# Reshaping a nanobody against a C-CAP/cofactor C-like protein

The target is a C-CAP/cofactor C-like domain-containing protein from lamiids.

Target sequence: MAQNPGSLFQGLDLPGFQDRENEVMSMDFSKAGQDKTGGEFMLSDLRGCEVRLLGGVRALFVHKLKNCKVYVGPVTGSVLIEEAKGCVFLLASHQIRIHHATECDFYLRVRSRPIIEDSTGVRFAPYRLGYAGIERDLERANLCEESGYWANVDDFRWLRAV

Starting nanobody, numbered sequentially along the chain: QVQLVESGGGSVQAGGSLRLSCAASGSISRIYRVGWYRQAPGKQRELVAAIISSGSTNYADFVKGRFTISRDNAKNTVYLQMNSLKPEDTAVYYCKAESIFALDSDDPYDYWGQGTQVTVSS

Backbone model:
Amino acid sequence: MAQNPGSLFQGLDLPGFQDRENEVMSMDFSKAGQDKTGGEFMLSDLRGCEVRLLGGVRALFVHKLKNCKVYVGPVTGSVLIEEAKGCVFLLASHQIRIHHATECDFYLRVRSRPIIEDSTGVRFAPYRLGYAGIERDLERANLCEESGYWANVDDFRWLRAV
Amino acid sequence: QVQLVESGGGSVQAGGSLRLSCAASGSISRIYRVGWYRQAPGKQRELVAAIISSGSTNYADFVKGRFTISRDNAKNTVYLQMNSLKPEDTAVYYCKAESIFALDSDDPYDYWGQGTQVTVSS
């Protein structure tokens, strides 16, 4: 746990899955005692992985994923994706920020327009994920209504091109 | 709670150099990304360069190797070294810092400086 407040780029010590290849990994946050993170979770440096994060998280940070499939239950706060290539994401969240995504598919349910920067070859569709308890998790996150915001994503090219 | 102060702007002849500084202060422990953006009159604000906590950097295509983003962690400062400046680089340059998370949808996760003018004359 990095505890050096007030320093720029001091690094964050978040629980998560890091530096893995060709694995299937799962976390169910609905179970008592399994959520040791305070609801903040990180996926970093994963290649060819399938990740299942069920039962609701507060916030998700994704950094440097390649050829991954990521299935996430409703996020009560925000999702940030920094660098992803060839990935599939199923995300339900109030806010989603995407930086530097290439050739990725996003299946979204959102309360606001996703923010996309520096991305190419990205596609969007409605969120469709099934697991026991997902309807309850959607209610707790205030994400029960299909809003249509997933279709209102501006397709930002590299800033020279836009 | 996050303050960004840009400096280093000014006027220079084409072919010249400037170094911009962005000093960060306040509640900065969760800042993961700092970027330089520019806005010329009548144009939209555009990304110039960014650096993230890992040290990885990203540059707009128009930079073409002329600019370098860097950091000095001891001073909580990010720099933009601008070489071989052209008149089309004339703009207000802004520093933006991004927090890794927002606790709810109303909390800011982007912080902007007030900007510094860069003017390149032919």

All structures and binding outcomes here are computed predictions, and experiments might show something different.

## Mutant 1

The nanobody receives Ile31Met, Tyr32Lys and Ser105Gly. In CDR1, Ile31 rests on target Leu8, while Tyr32 lies against target Phe61 and Leu80 and hydrogen-bonds to Glu82. Ser105 in CDR3 has no stable contact.

The result is a large predicted loss, so the starting design remains the template. No reliable pose emerges. Lysine may suit this partly hydrophobic pocket poorly, although its effect is not isolated.

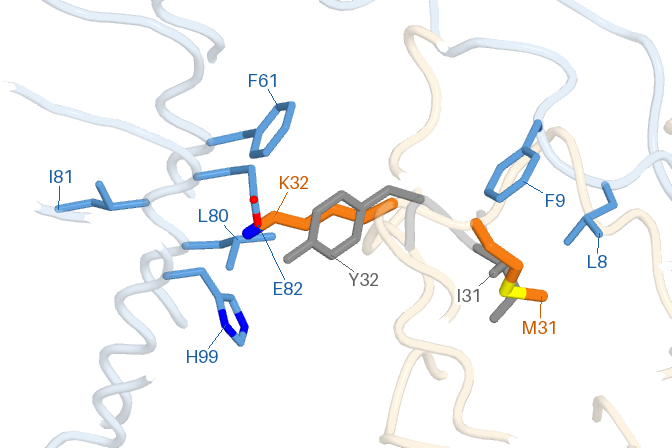
Tyr32Lys and Ile31Met overlaid on the template's pose near target Leu8, Phe61 and Glu82, with old side chains gray, new ones orange and target residues blue. Throughout, dashed lines are the polar contacts of just the one model drawn; the text follows the consensus of the predictions, so the two can differ.

## Mutant 2

Ser29Asp changes a neighbor of target Gln10, and Tyr32Phe removes the hydroxyl from the residue bonded to target Glu82.

The prediction is essentially level, and the template stays. Phe32 meets target Leu12 and Phe61, while Asp29 only grazes the target's N-terminal loop. The hydrogen bond from Tyr32 appears dispensable.

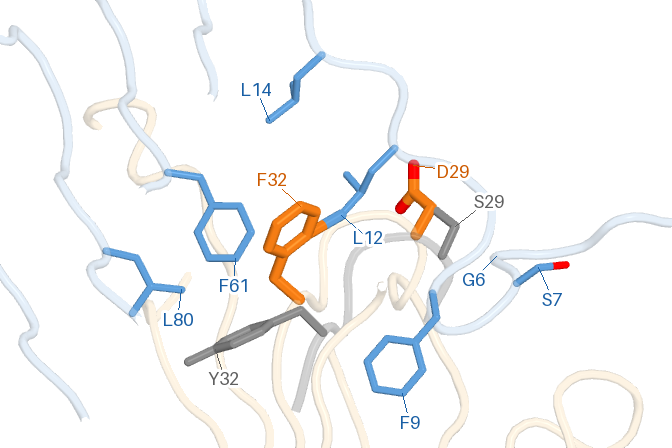
Tyr32Phe and Ser29Asp near target Gly6, Ser7, Leu12 and Phe61.

## Mutant 3

Ser54Leu enlarges a CDR2 residue that just brushes target His63. Asp110Tyr alters a CDR3 position without a regular partner.

This mutant comes out ahead in the prediction and becomes the template. Leu54 settles against target His63, which also gains a hydrogen bond from binder Ser56. Since Tyr110 finds no lasting contact, better coverage of the histidine is the likelier explanation.

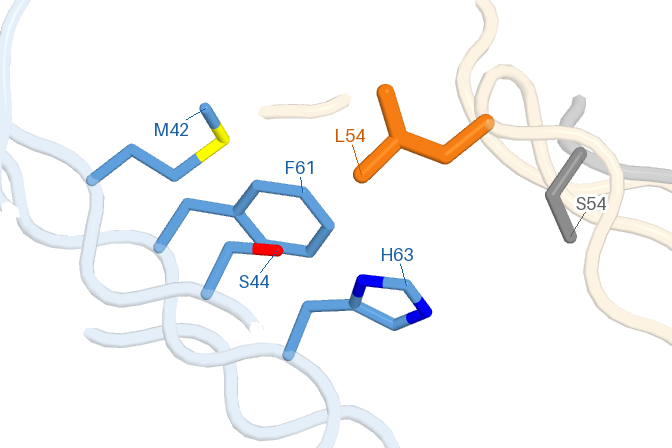
Ser54Leu beside target Met42 and His63.

## Mutant 4

Ser53Ile, Ser99Gly and Asp106Gly come together. Ser53 touches target Phe9 and Leu12, the Ser99 backbone hydrogen-bonds to target Arg97, and Asp106 has no consistent contact.

A large predicted loss rules out the set. The pose shifts: Ile53 keeps only target Leu12, and binder Arg33 loses its salt bridge to target Glu82 and approaches the like-charged Arg97. Gly99 retains the backbone bond but may loosen CDR3.

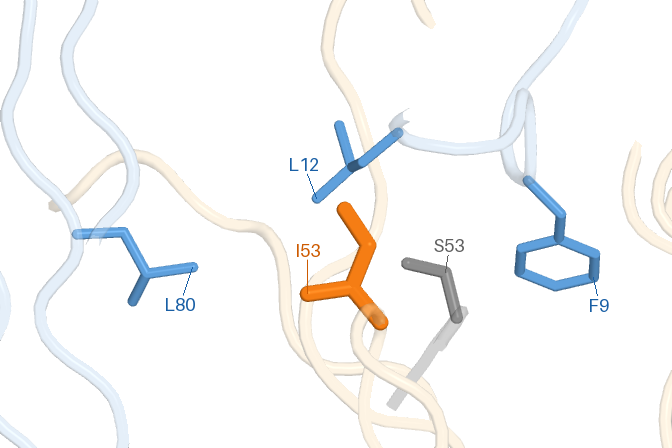
Ser53Ile near target Phe9, Leu12 and Leu80.

## Mutant 5

Ser53Ile and Ser99Gly return with Ala102Pro, at a residue whose backbone hydrogen-bonds to target Ser78.

The mutant falls far behind in the prediction and is dropped. It cannot be placed with confidence. Proline restricts the backbone and lacks an amide hydrogen, which could disturb CDR3, but the other swaps also lost without it.

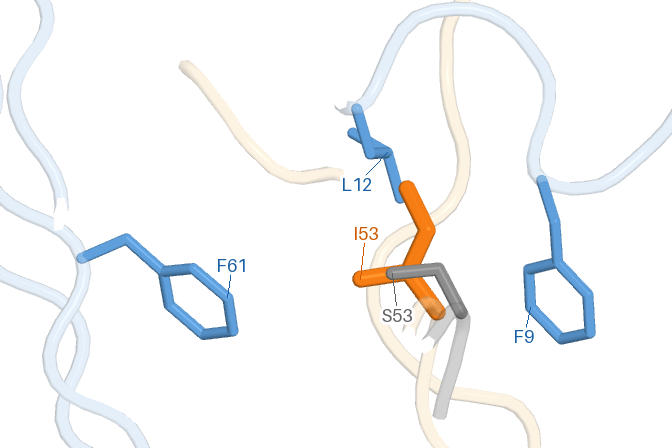
Ser53Ile overlaid on the template's pose near target Phe9, Leu12 and Phe61.

## Mutant 6

The swaps are Arg30Gly, Ile31Leu and Lys96Tyr. Arg30 forms a salt bridge with target Glu40, Ile31 contacts target Leu8, and Lys96 skims target Glu117.

The predicted loss is large, leaving the template unchanged. There is no dependable pose to inspect, but glycine cannot supply the salt bridge, which is one plausible cost.

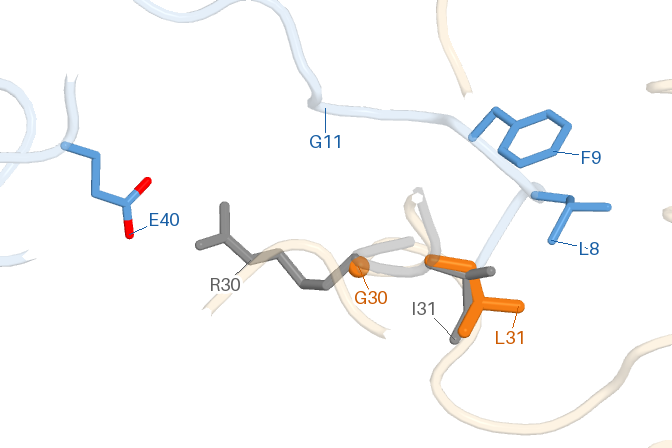
Ile31Leu and Arg30Gly overlaid on the template's pose near target Leu8 and Glu40.

## Mutant 7

Tyr32Ala and Asn58Phe accompany Ser53Ile. Tyr32 covers target Leu12, Phe61, Leu80 and Glu82; Ser53 touches target Phe9 and Leu12; Asn58 meets target His100 and hydrogen-bonds to Asp118.

A predicted gain makes this the new template. Ala32 makes only glancing contacts, Ile53 adds target Phe61, and Phe58 lies against target Glu83 and His100. Ile53 appeared in two losing mutants that kept Tyr32, so removing the ring may give it room, though those mutants also carried Gly99.

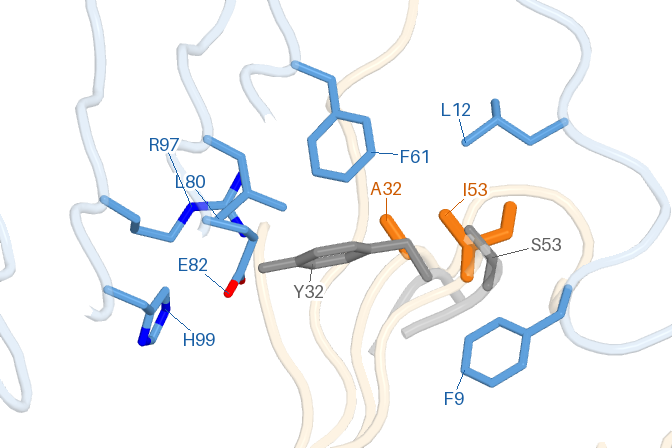
Tyr32Ala and Ser53Ile among target Phe9, Leu12, Phe61 and Leu80.

## Mutant 8

Ala32Tyr restores the ring, alongside Ser99Gly and Phe101Ser. Ser99 holds its backbone bond to target Arg97, while Phe101 lightly touches target Glu40, Ala59, Gly77 and Ser78.

This combination comes out far behind in the prediction and is discarded. Tyr32 regains target Phe61 and Leu80, and Ser101 hydrogen-bonds to target Gln95, but Gly99 loses its backbone bond. Crowding between binder Tyr32 and Ile53, or a looser CDR3, could be responsible.

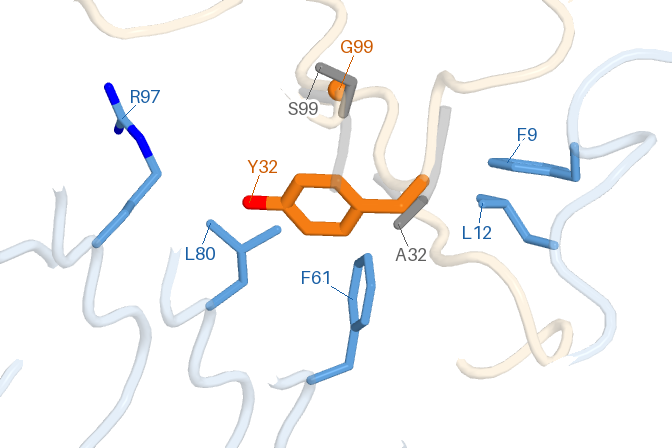
Ala32Tyr and Ser99Gly near target Phe61, Leu80 and Arg97.

## Mutant 9

Ile31Phe enlarges the residue on target Leu8, and Glu98Leu with Ser99Asp moves a negative charge along CDR3. Glu98 forms a salt bridge with target Arg97 and a hydrogen bond with target His99, beside Ser99's backbone bond.

The template survives, as the mutant shows a large predicted loss. No trustworthy pose results. Leucine cannot reproduce glutamate's polar bonds, and the neighboring aspartate may be poorly placed to compensate.

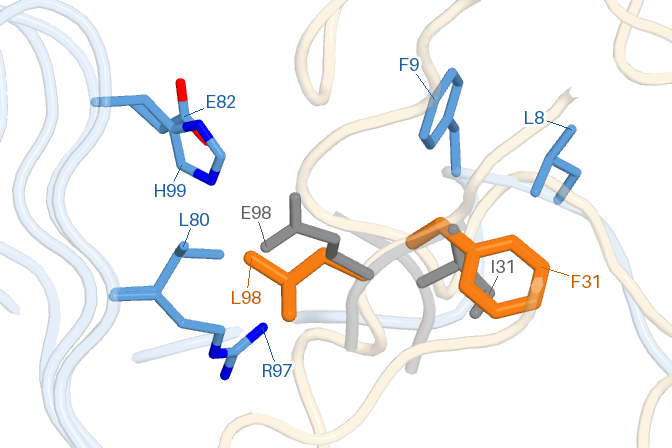
Glu98Leu and Ile31Phe overlaid on the template's pose near target Leu8, Arg97 and His99.

## Mutant 10

Phe58Gly removes the ring on target Glu83 and His100. Ile100Tyr changes a residue against target Leu12 and Phe61, and Phe101Tyr modifies its loosely engaged neighbor.

The prediction puts the mutant far behind, and nothing is kept. Its placement is uncertain; tyrosine may be too bulky at position 100, or glycine may destabilize CDR2.

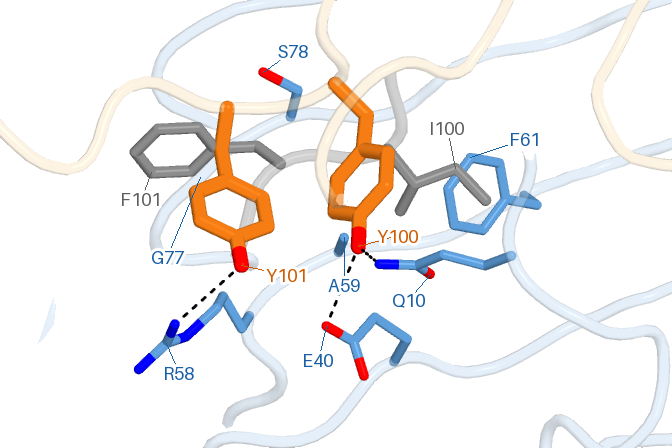
Ile100Tyr and Phe101Tyr near target Glu40, Ala59 and Phe61.

## Mutant 11

Phe58Asn restores the original residue beside target His100. Phe101Ser shrinks the ring grazing target Glu40, and Asp106Gly changes a residue with no firm contact.

The outcome is a predicted gain, and all three swaps enter the template. Asn58 recovers its hydrogen bond to target Asp118, Ser101 forms one with target Glu40, and Gly106 stays unengaged. Small hydrogen-bond donors plausibly suit these acidic sites, although Ser101 found another partner in mutant 8, so context seems to matter.

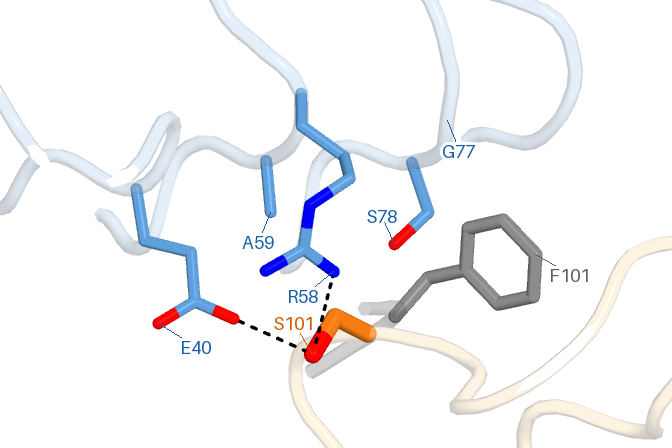
Phe101Ser near target Glu40, Ala59 and Ser78.

## Mutant 12

Next come Gly26Asp, Ile28Leu and Ile52Phe. Gly26 has no regular partner, Ile28 sits on target Gly6 and Leu8, and Ile52 leans on target Glu82.

A large predicted loss follows, and the template stands. In a shifted pose, Phe52 extends to target His99 and Glu117, while binder Arg33 loses its salt bridge to target Glu82. Leu28 scarcely reaches target Leu8. The larger ring may be displacing Arg33.

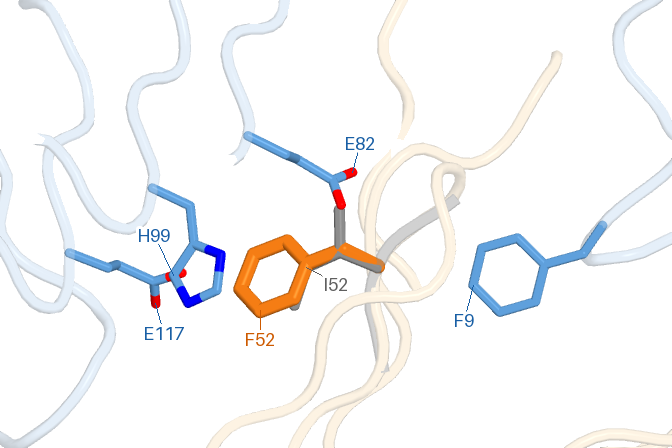
Ile52Phe near target Glu82, His99 and Glu117, with the old binder overlaid on the new pose.

## Mutant 13

Lys96Pro replaces a residue that brushes target His99. Ile100Leu reshapes one nestled among target Leu12, Leu14, Glu40 and Phe61.

The pair comes out far behind in the prediction and is set aside. Leu100 keeps target Phe61 but trades the other contacts for Ala59 and Ser78, and Pro96 has no stable partner. Altered branching may weaken the hold on the target's loop, or proline may distort the base of CDR3.

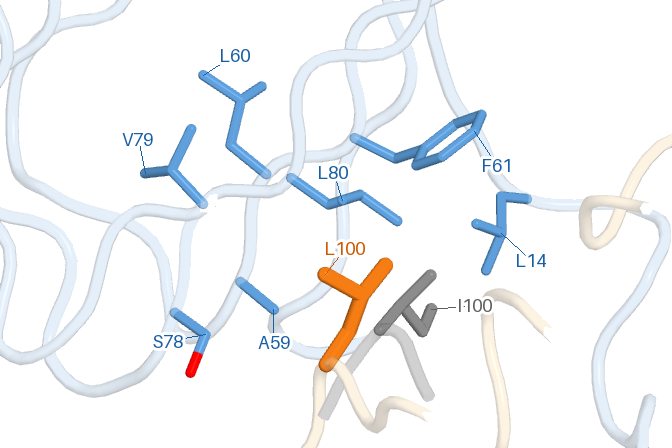
Ile100Leu among target Leu14, Ala59, Phe61 and Ser78.

## Mutant 14

Gly26Tyr, at an unengaged position, joins Ile53Pro and Ser99Asp. Ile53 contacts target Phe9, Leu12 and Phe61, and Ser99 bonds to target Arg97.

With a large predicted loss, none is retained. The binder shifts, Pro53 loses target Leu12, Asp99 loses the backbone bond, and CDR1 gives up contacts with target Leu8 and Glu40. Tyr26 remains unengaged, so the other swaps seem likelier causes.

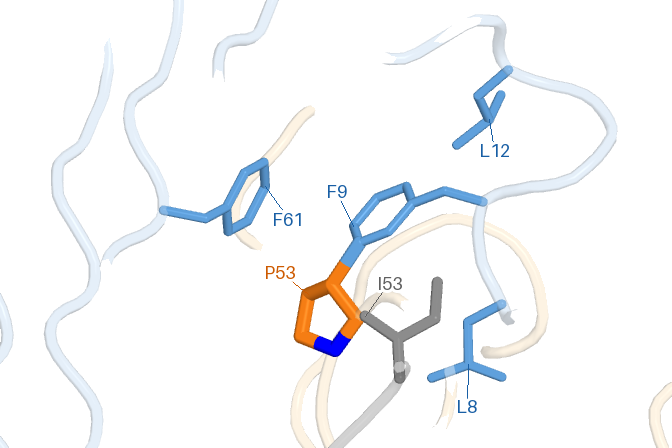
Ile53Pro near target Phe9, Leu12 and Phe61.

## Mutant 15

Arg33Tyr is paired with Tyr109Asn. Arg33 forms salt bridges with target Glu82 and Glu117 and hydrogen-bonds to His99. Tyr109 spans target Ser78, Gln95 and Arg97.

The mutant lands far behind in the prediction, so the template holds. Tyr33 keeps only packing against target His99, and Asn109 makes faint contact. Binder Lys96 now pairs with target Glu117, apparently too little to replace the lost interactions.

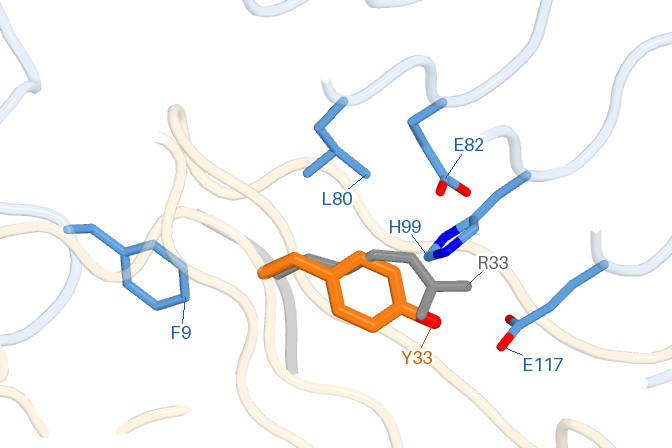
Arg33Tyr near target Glu82, His99 and Glu117.

## Mutant 16

Ile52His changes the residue against target Glu82, and Glu98Tyr replaces the partner of target Arg97 and His99.

The predicted loss is large, and neither swap is adopted. No convincing pose is found. As in mutant 9, removing the acid that pairs with target Arg97 is a reasonable suspect.

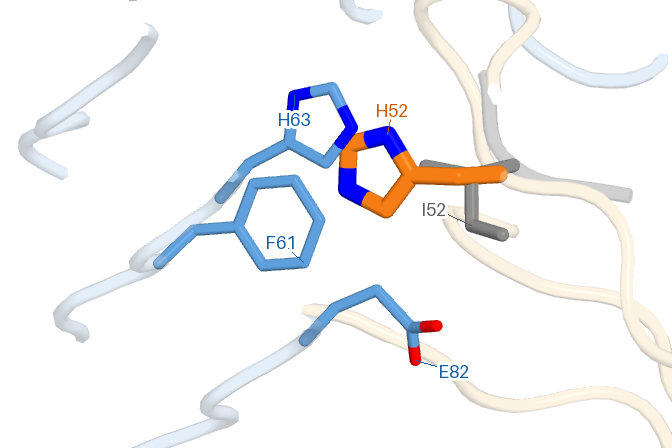
Ile52His near target Phe61, His63 and Glu82.

## What the target wants

The best design is mutant 11, far ahead of the start in the prediction and with a confidently modelled interface. It carries Tyr32Ala, Ser53Ile, Ser54Leu, Phe101Ser, Asp106Gly and Asp110Tyr.

Final sequence: QVQLVESGGGSVQAGGSLRLSCAASGSISRIARVGWYRQAPGKQRELVAAIIILGSTNYADFVKGRFTISRDNAKNTVYLQMNSLKPEDTAVYYCKAESISALDSGDPYYYWGQGTQVTVSS

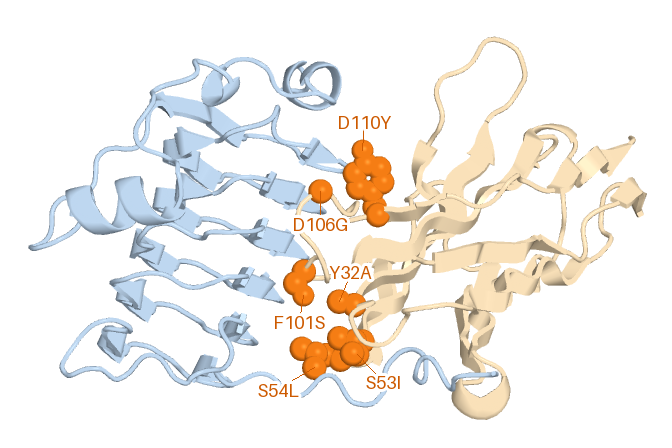
The final complex, with the target pale blue, the binder pale orange and side chains changed from the start as orange spheres.

The predictions favor aliphatic side chains over the target's N-terminal loop and nearby strands. Binder Ile28 and Ile31 cover target Leu8, Ile53 and Ile100 share target Leu12 and Phe61, and Leu54 covers target Met42 and His63. Ile53 is favored alongside a small residue at 32. Aromatic Tyr109 and Tyr110 add packing on target Arg97 and Ile115, respectively.

They also favor complementary charges: binder Arg30 with target Glu40, Arg33 with target Glu82 and Glu117, and Glu98 with target Arg97. Small polar Asn58 and Ser101 suit target Asp118 and Glu40.

Predicted losses accompany removal of those charges, glycine or aspartate at binder position 99, rings at 52, replacement of Ile31 or Ile100, and new prolines in the binding loops. Because these swaps always came with others, each warning remains an inference.